# Fitting a minibinder to malonyl CoA-acyl carrier protein transacylase

The target, a gammaproteobacterial malonyl CoA-acyl carrier protein transacylase: MNTLAVVFPGQAAQKVGMLRTLAEHYPLVKETFSEVSEVLGYDIWKLVQRGPVTELNKTYRAQPAILTASVAVWRIWKQQGGCTPKIMAGHSLGEYSALVCAEGMDLYSAVKLVMIRGMLMQEVVPYGRGAMSVIIGLSNDVVFELCNKAAQQDQIVSPASFNGPGHVVISGHKEAVNRVNLCCKNAGAKHILMLPISVPSHCSLMKPAVVKFRKELEKIVITTPSIPVVNNVDACVKWESKDIRNALIRQLYTPVRWHEIVQYCIHQKIKRFLEMGPGKILTGLIRSTVSDVFSLSVNDPVSLSEAIRMNKS

The starting binder, 70 residues long: MKKFSEGDFDKLVVILISLPDDKQDLFLEKFEEKFGDSGIKDEEKREEFLEDMGDILNEDHKELLEEIFS

The site spans target strands carrying V134, I136, H167, K190 and H191, a loop at L195 to I197, and a helix carrying I281 to S288. Binder helix 1 lies across these. Helix 2 meets target K190 and H191, while helix 4 faces target K15, K280 and R287.

Every structure and outcome here is computed, not measured. Each step makes substitutions in the best binder so far, called the template, and is compared with it.

## Helix 2 and the strand edge

What does E6F+D21S+L28Q do? Binder E6 rests against target A12 and I197, D21 forms a salt bridge with target K190, and L28 leans on target H191.

The modelled interface deteriorates sharply. The binder can no longer be placed reliably, so no new contacts can be read and no single substitution blamed.

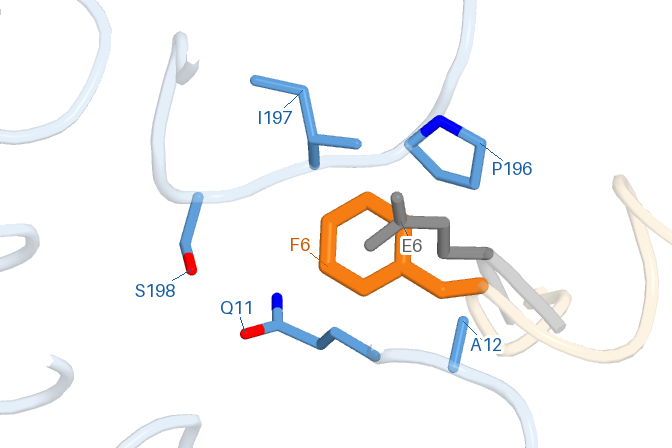
E6F overlaid on the template's pose near target A12, P196 and I197, with the old side chain gray, the new one orange and target residues blue. Each close-up shows one of several predicted models, with close polar atoms joined by dashes; a bond that most other predictions lack is treated as absent in the text.

How does trading acids and amides in D21N+Q24E+E63Q fare? Binder D21 and E63 pair with target K190 and K280 respectively, and Q24 hydrogen-bonds to target H191.

The predicted loss is large, again with no dependable placement. These substitutions nearly preserve shape, so altered charge or hydrogen bonding is a plausible cause.

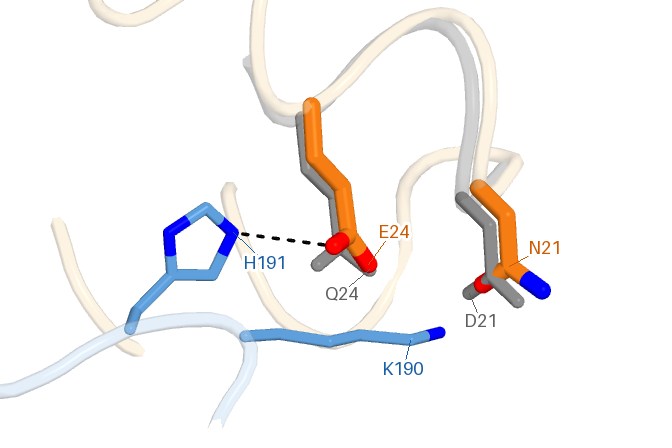
Q24E and D21N beside target K190 and H191.

What about Q24K alone, replacing the glutamine that both touches and hydrogen-bonds to target H191?

The modelled interaction gets much weaker. Lysine still lies against the histidine but makes no hydrogen bond, suggesting that the neutral amide supplies something mere contact cannot.

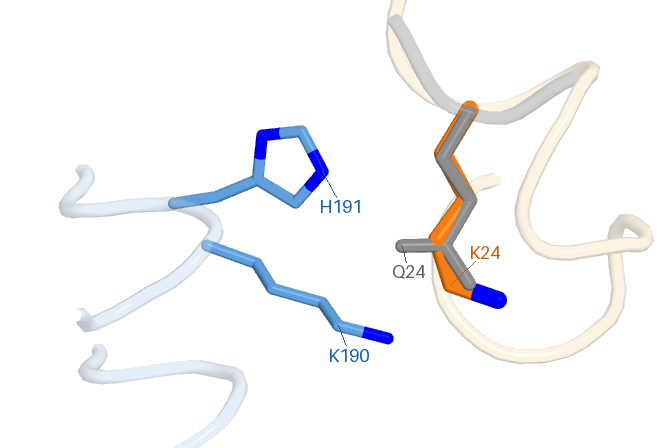
Q24K with target K190 and H191.

## Helix 1 and its flanks

Binder K11 sits against target I281. What follows from K11Y?

The modelled interface improves, and this variant becomes the template. Y11 packs against target K280 and I281 and hydrogen-bonds to the K280 backbone. Binder V13, V14 and I17 gain contacts with target H167, L285 and I136 respectively, though D60 loses its salt bridge to target K280. Tyrosine probably suits this spot by offering a broad ring and a hydroxyl while removing a positive charge near a lysine.

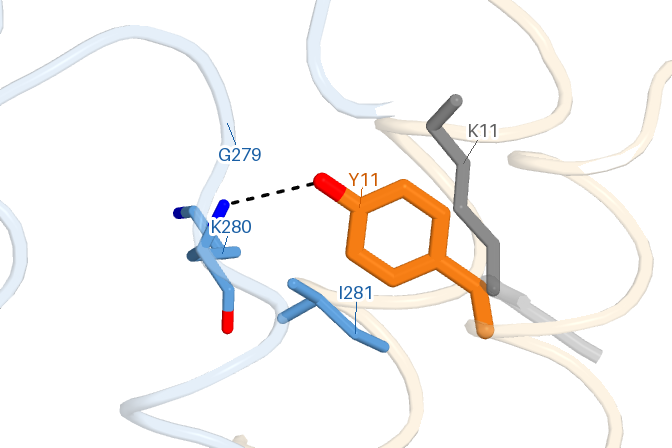
K11Y next to target G279, K280 and I281.

Does reshaping nonpolar residues with F4V+V14F+I17L help? Binder F4 grazes target P196, V14 meets target I281, G284 and L285, and I17 meets target I136, H167 and S288.

A large predicted loss follows. V4 stays marginal and F14 keeps the same partners, but L17 leaves target S288, and binder V13 loses target V134 and H167. The bulkier F14 may lift the helix, though its effect is not isolated.

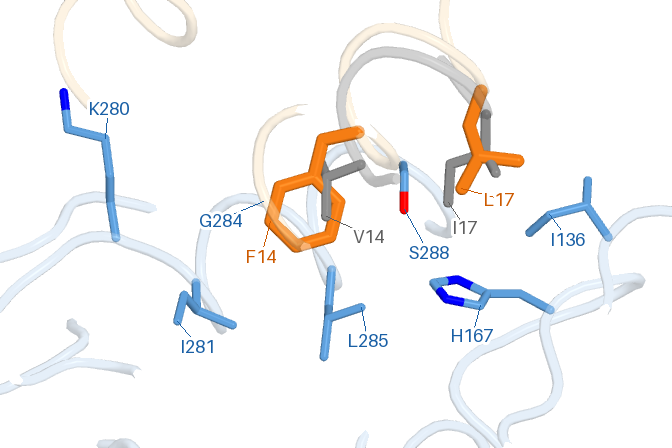
V14F and I17L among target I136, H167, I281, G284, L285 and S288.

With Q24R, can arginine take over glutamine's hydrogen bond to target H191?

The modelled interaction gets weaker. R24 touches the histidine without the bond, as lysine does. Both also bring positive charge toward target K190, which may add to the cost.

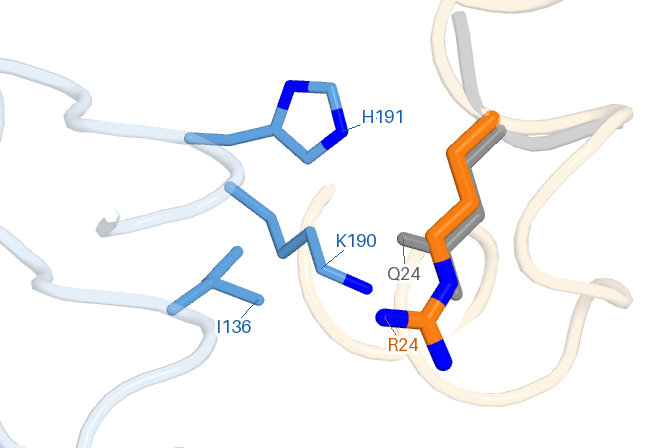
Q24R near target I136, K190 and H191.

Where does E6D+Y11Q+D60E lead? Binder E6 touches target A12 and I197, Y11 holds target K280 and I281, and D60 pairs with target R287.

The modelled interface deteriorates greatly. D6 hydrogen-bonds to target S198 and the I197 backbone, and E60 keeps the salt bridge, but Q11 retains only target I281. Giving up tyrosine's hold on target K280 may outweigh the new bonds.

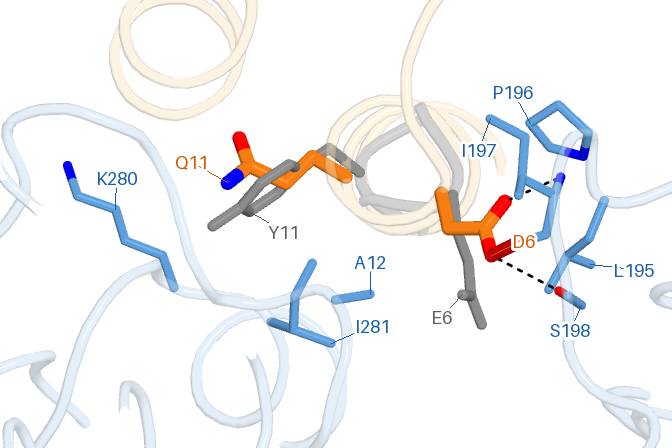
E6D and Y11Q with target I197, S198, K280 and I281.

And D60E by itself, lengthening the acid that packs and pairs with target R287?

The modelled interaction is about unchanged, and the template keeps D60. E60 touches the arginine without a salt bridge, and binder E63 loses its bridge to target K280. These pairs seem dispensable, which points to E6D or Y11Q in the previous step.

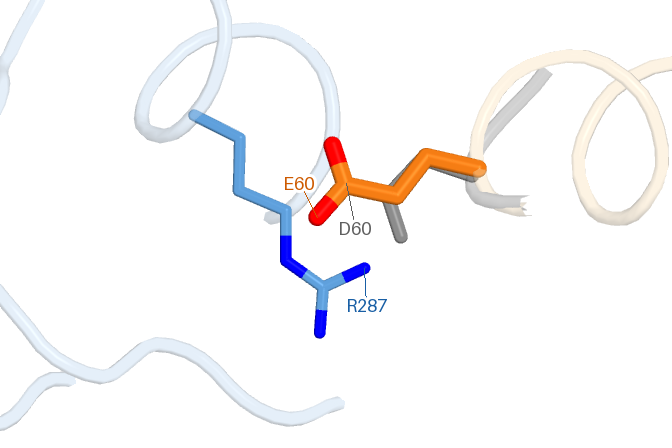
D60E facing target R287.

What happens with F9W+L16K+L28Q? Binder F9 covers target L193, L195 and P196, while both leucines rest on target H191.

The predicted loss is severe, leaving no trustworthy arrangement to inspect. An oversized ring or the replacement of leucines with polar residues could be responsible.

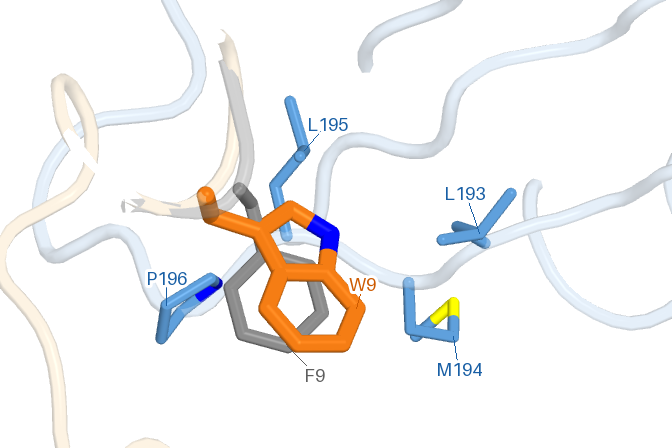
F9W overlaid on the template's pose by target L193, M194, L195 and P196.

## Around the rim

How does the site take D25W+L28A+E67F? Binder D25 skims target H191 and L28 packs against it, while E67 pairs with target K280 and makes a backbone hydrogen bond to target K15.

The modelled interaction becomes far weaker. W25 reaches target H191, but A28 and Q24 no longer pack there. F67 keeps the backbone bond and lies on target G279 and K280 without the salt bridge. The added rings apparently cannot repay what is lost.

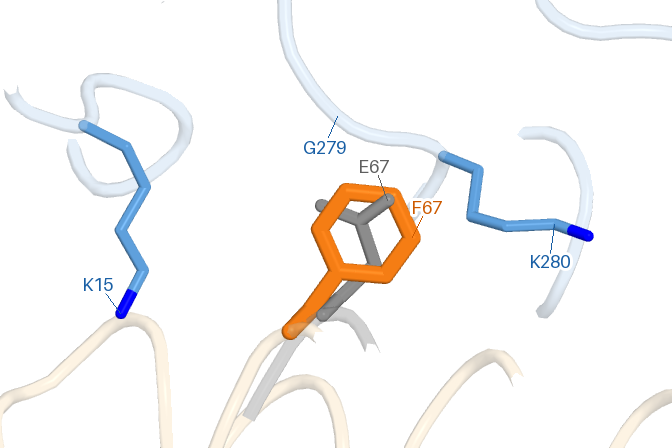
E67F beside target K15, G279 and K280.

Binder S5, in a loop, only brushes target P196. Does S5T matter?

The modelled interface holds about level, and S5 stays. Threonine makes only glancing contact with target N57 and P196, so its extra methyl probably has little to engage.

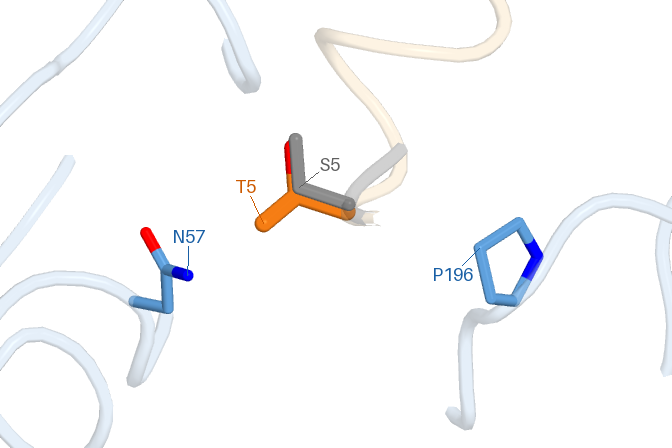
S5T near target N57 and P196.

What comes of D10M+S18Q+Q24R? Binder D10 touches target I281, S18 grazes target S288, and Q24 bonds to target H191.

There is no clear predicted gain or loss, so the template stands. M10 stays on target I281 and Q18 hydrogen-bonds to target S288, while R24 loses its bond and sits near the like charge of target K190. Since Q24R alone is a predicted loss, one or both companions probably compensate.

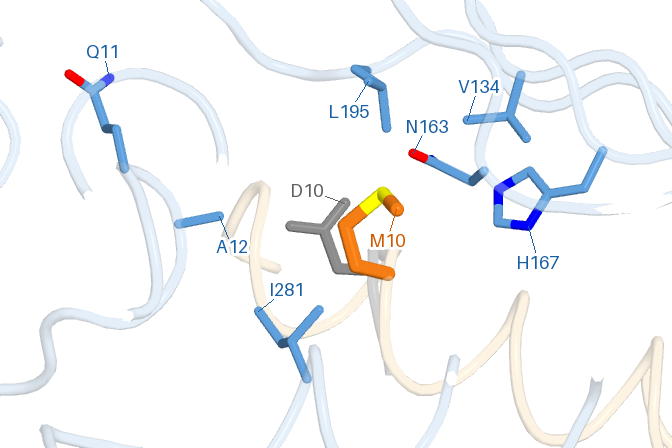
D10M amid target V134, N163, H167, L195 and I281.

What of S5N+D10M+S18L, where the serines skim target P196 and S288 and the aspartate meets target I281?

The modelled interaction stays much the same, and nothing is carried forward. N5 remains peripheral, M10 keeps target I281 and L18 settles on target S288. Binder V14 loses target I281, so the packing changes may cancel.

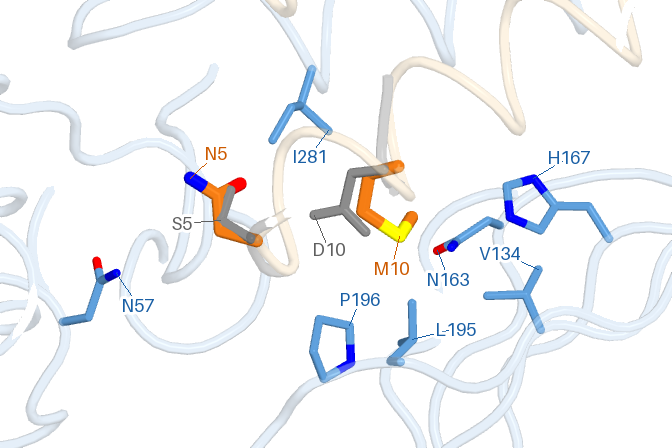
D10M and S5N with target N57, L195, P196 and I281.

How does L16G+D60Q+E67R turn out? Binder L16 rests on target H191, D60 pairs with target R287, and E67 engages target K15 and K280.

The modelled interface deteriorates drastically, and the binder's position becomes uncertain. Glycine may loosen helix 1, and helix 4 loses acids facing a basic patch, but neither explanation can be checked against contacts.

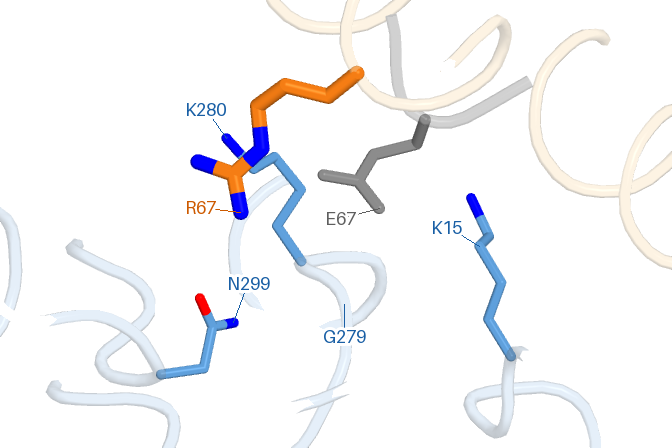
E67R overlaid on the template's pose near target K15, G279 and K280.

## The nonpolar patch and nearby loops

What does E6A+D10M+V13A bring? Binder E6 lies on target A12 and I197, D10 on target I281, and V13 on target V134 and H167.

It brings a predicted gain and becomes the template. A6 packs against target P196 and I197, M10 spans target L195 and I281, and A13 only skims the strands. Removing acids from nonpolar surroundings probably helps. Earlier combinations containing D10M show no net predicted gain, so the smaller A13 may make room for methionine, though no step isolates this.

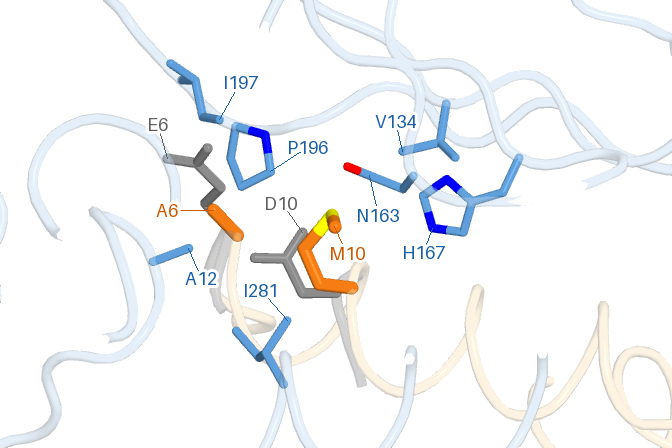
E6A and D10M among target V134, H167, P196, I197 and I281.

Binder A13 lightly touches target V134, I136, H167 and L193. Does A13N fit that space?

The modelled interaction weakens. N13 packs against target V134 and I136, while binder S18 leaves target S288 and E67 loses its salt bridge to target K15. Burying a polar amide against nonpolar side chains likely costs more than the contact returns.

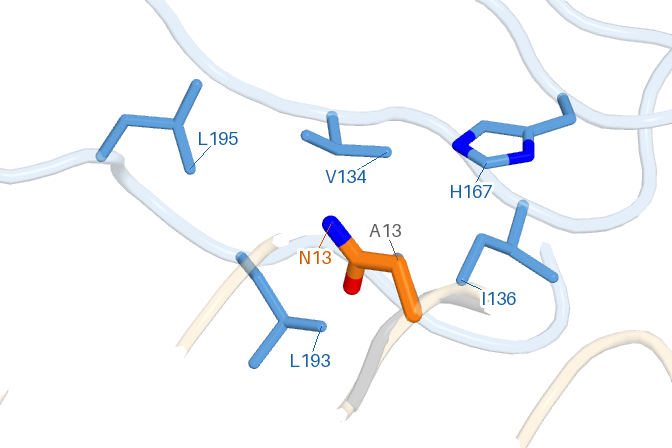
A13N facing target V134, I136, H167 and L193.

What is the effect of S5R+E67R+S70Q? Binder S5 brushes target P196, E67 touches target K280 and pairs with target K15, and S70 hydrogen-bonds to that same K15.

The modelled interface deteriorates. R5 puts positive charge beside target K15, R67 keeps its backbone bond to that lysine but loses the salt bridge, and Q70 scarcely reaches it. Binder I17 also slips from its former partners. Charge repulsion is a likely contributor.

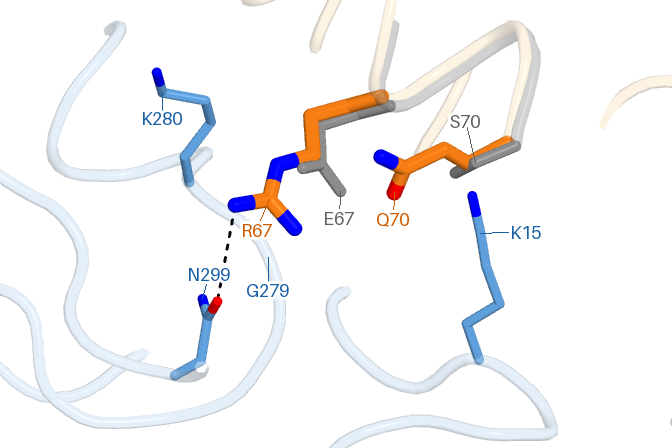
E67R and S70Q by target K15, G279 and K280.

## The whole interface

The best design carries E6A+D10M+K11Y+V13A, with a confidently modelled interface and a large predicted gain over the start: MKKFSAGDFMYLAVILISLPDDKQDLFLEKFEEKFGDSGIKDEEKREEFLEDMGDILNEDHKELLEEIFS

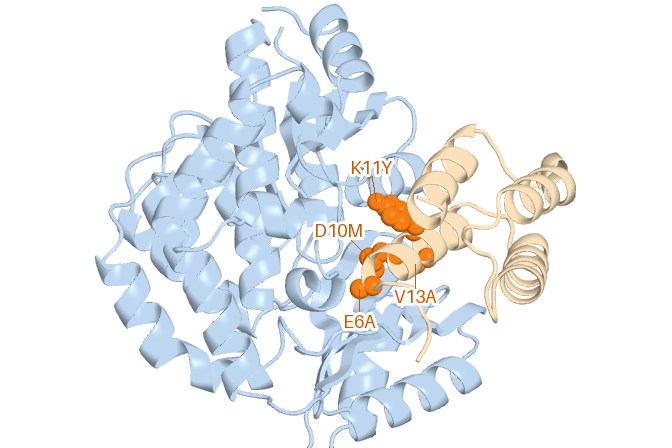
The final complex, with the target pale blue, the binder pale orange and side chains that differ from the start as orange spheres.

The predictions favor a largely nonpolar face on binder helix 1. Tyrosine at 11, against target K280 and I281, has the clearest individual support. Alanines at 6 and 13 with methionine at 10 are favored as a set. Binder F9, V14, L16 and I17 complete this face, though their replacements are tested only in groups.

On the flanks, the predictions favor glutamine at binder position 24 for its hydrogen bond to target H191, with L28 alongside. Helix 4 keeps acids facing target K15, K280 and R287, although individual salt bridges appear expendable. The models disfavor a polar amide at binder position 13, positive charge at 24, and combinations that put arginines near target K15 or add aromatic bulk at the expense of existing packing.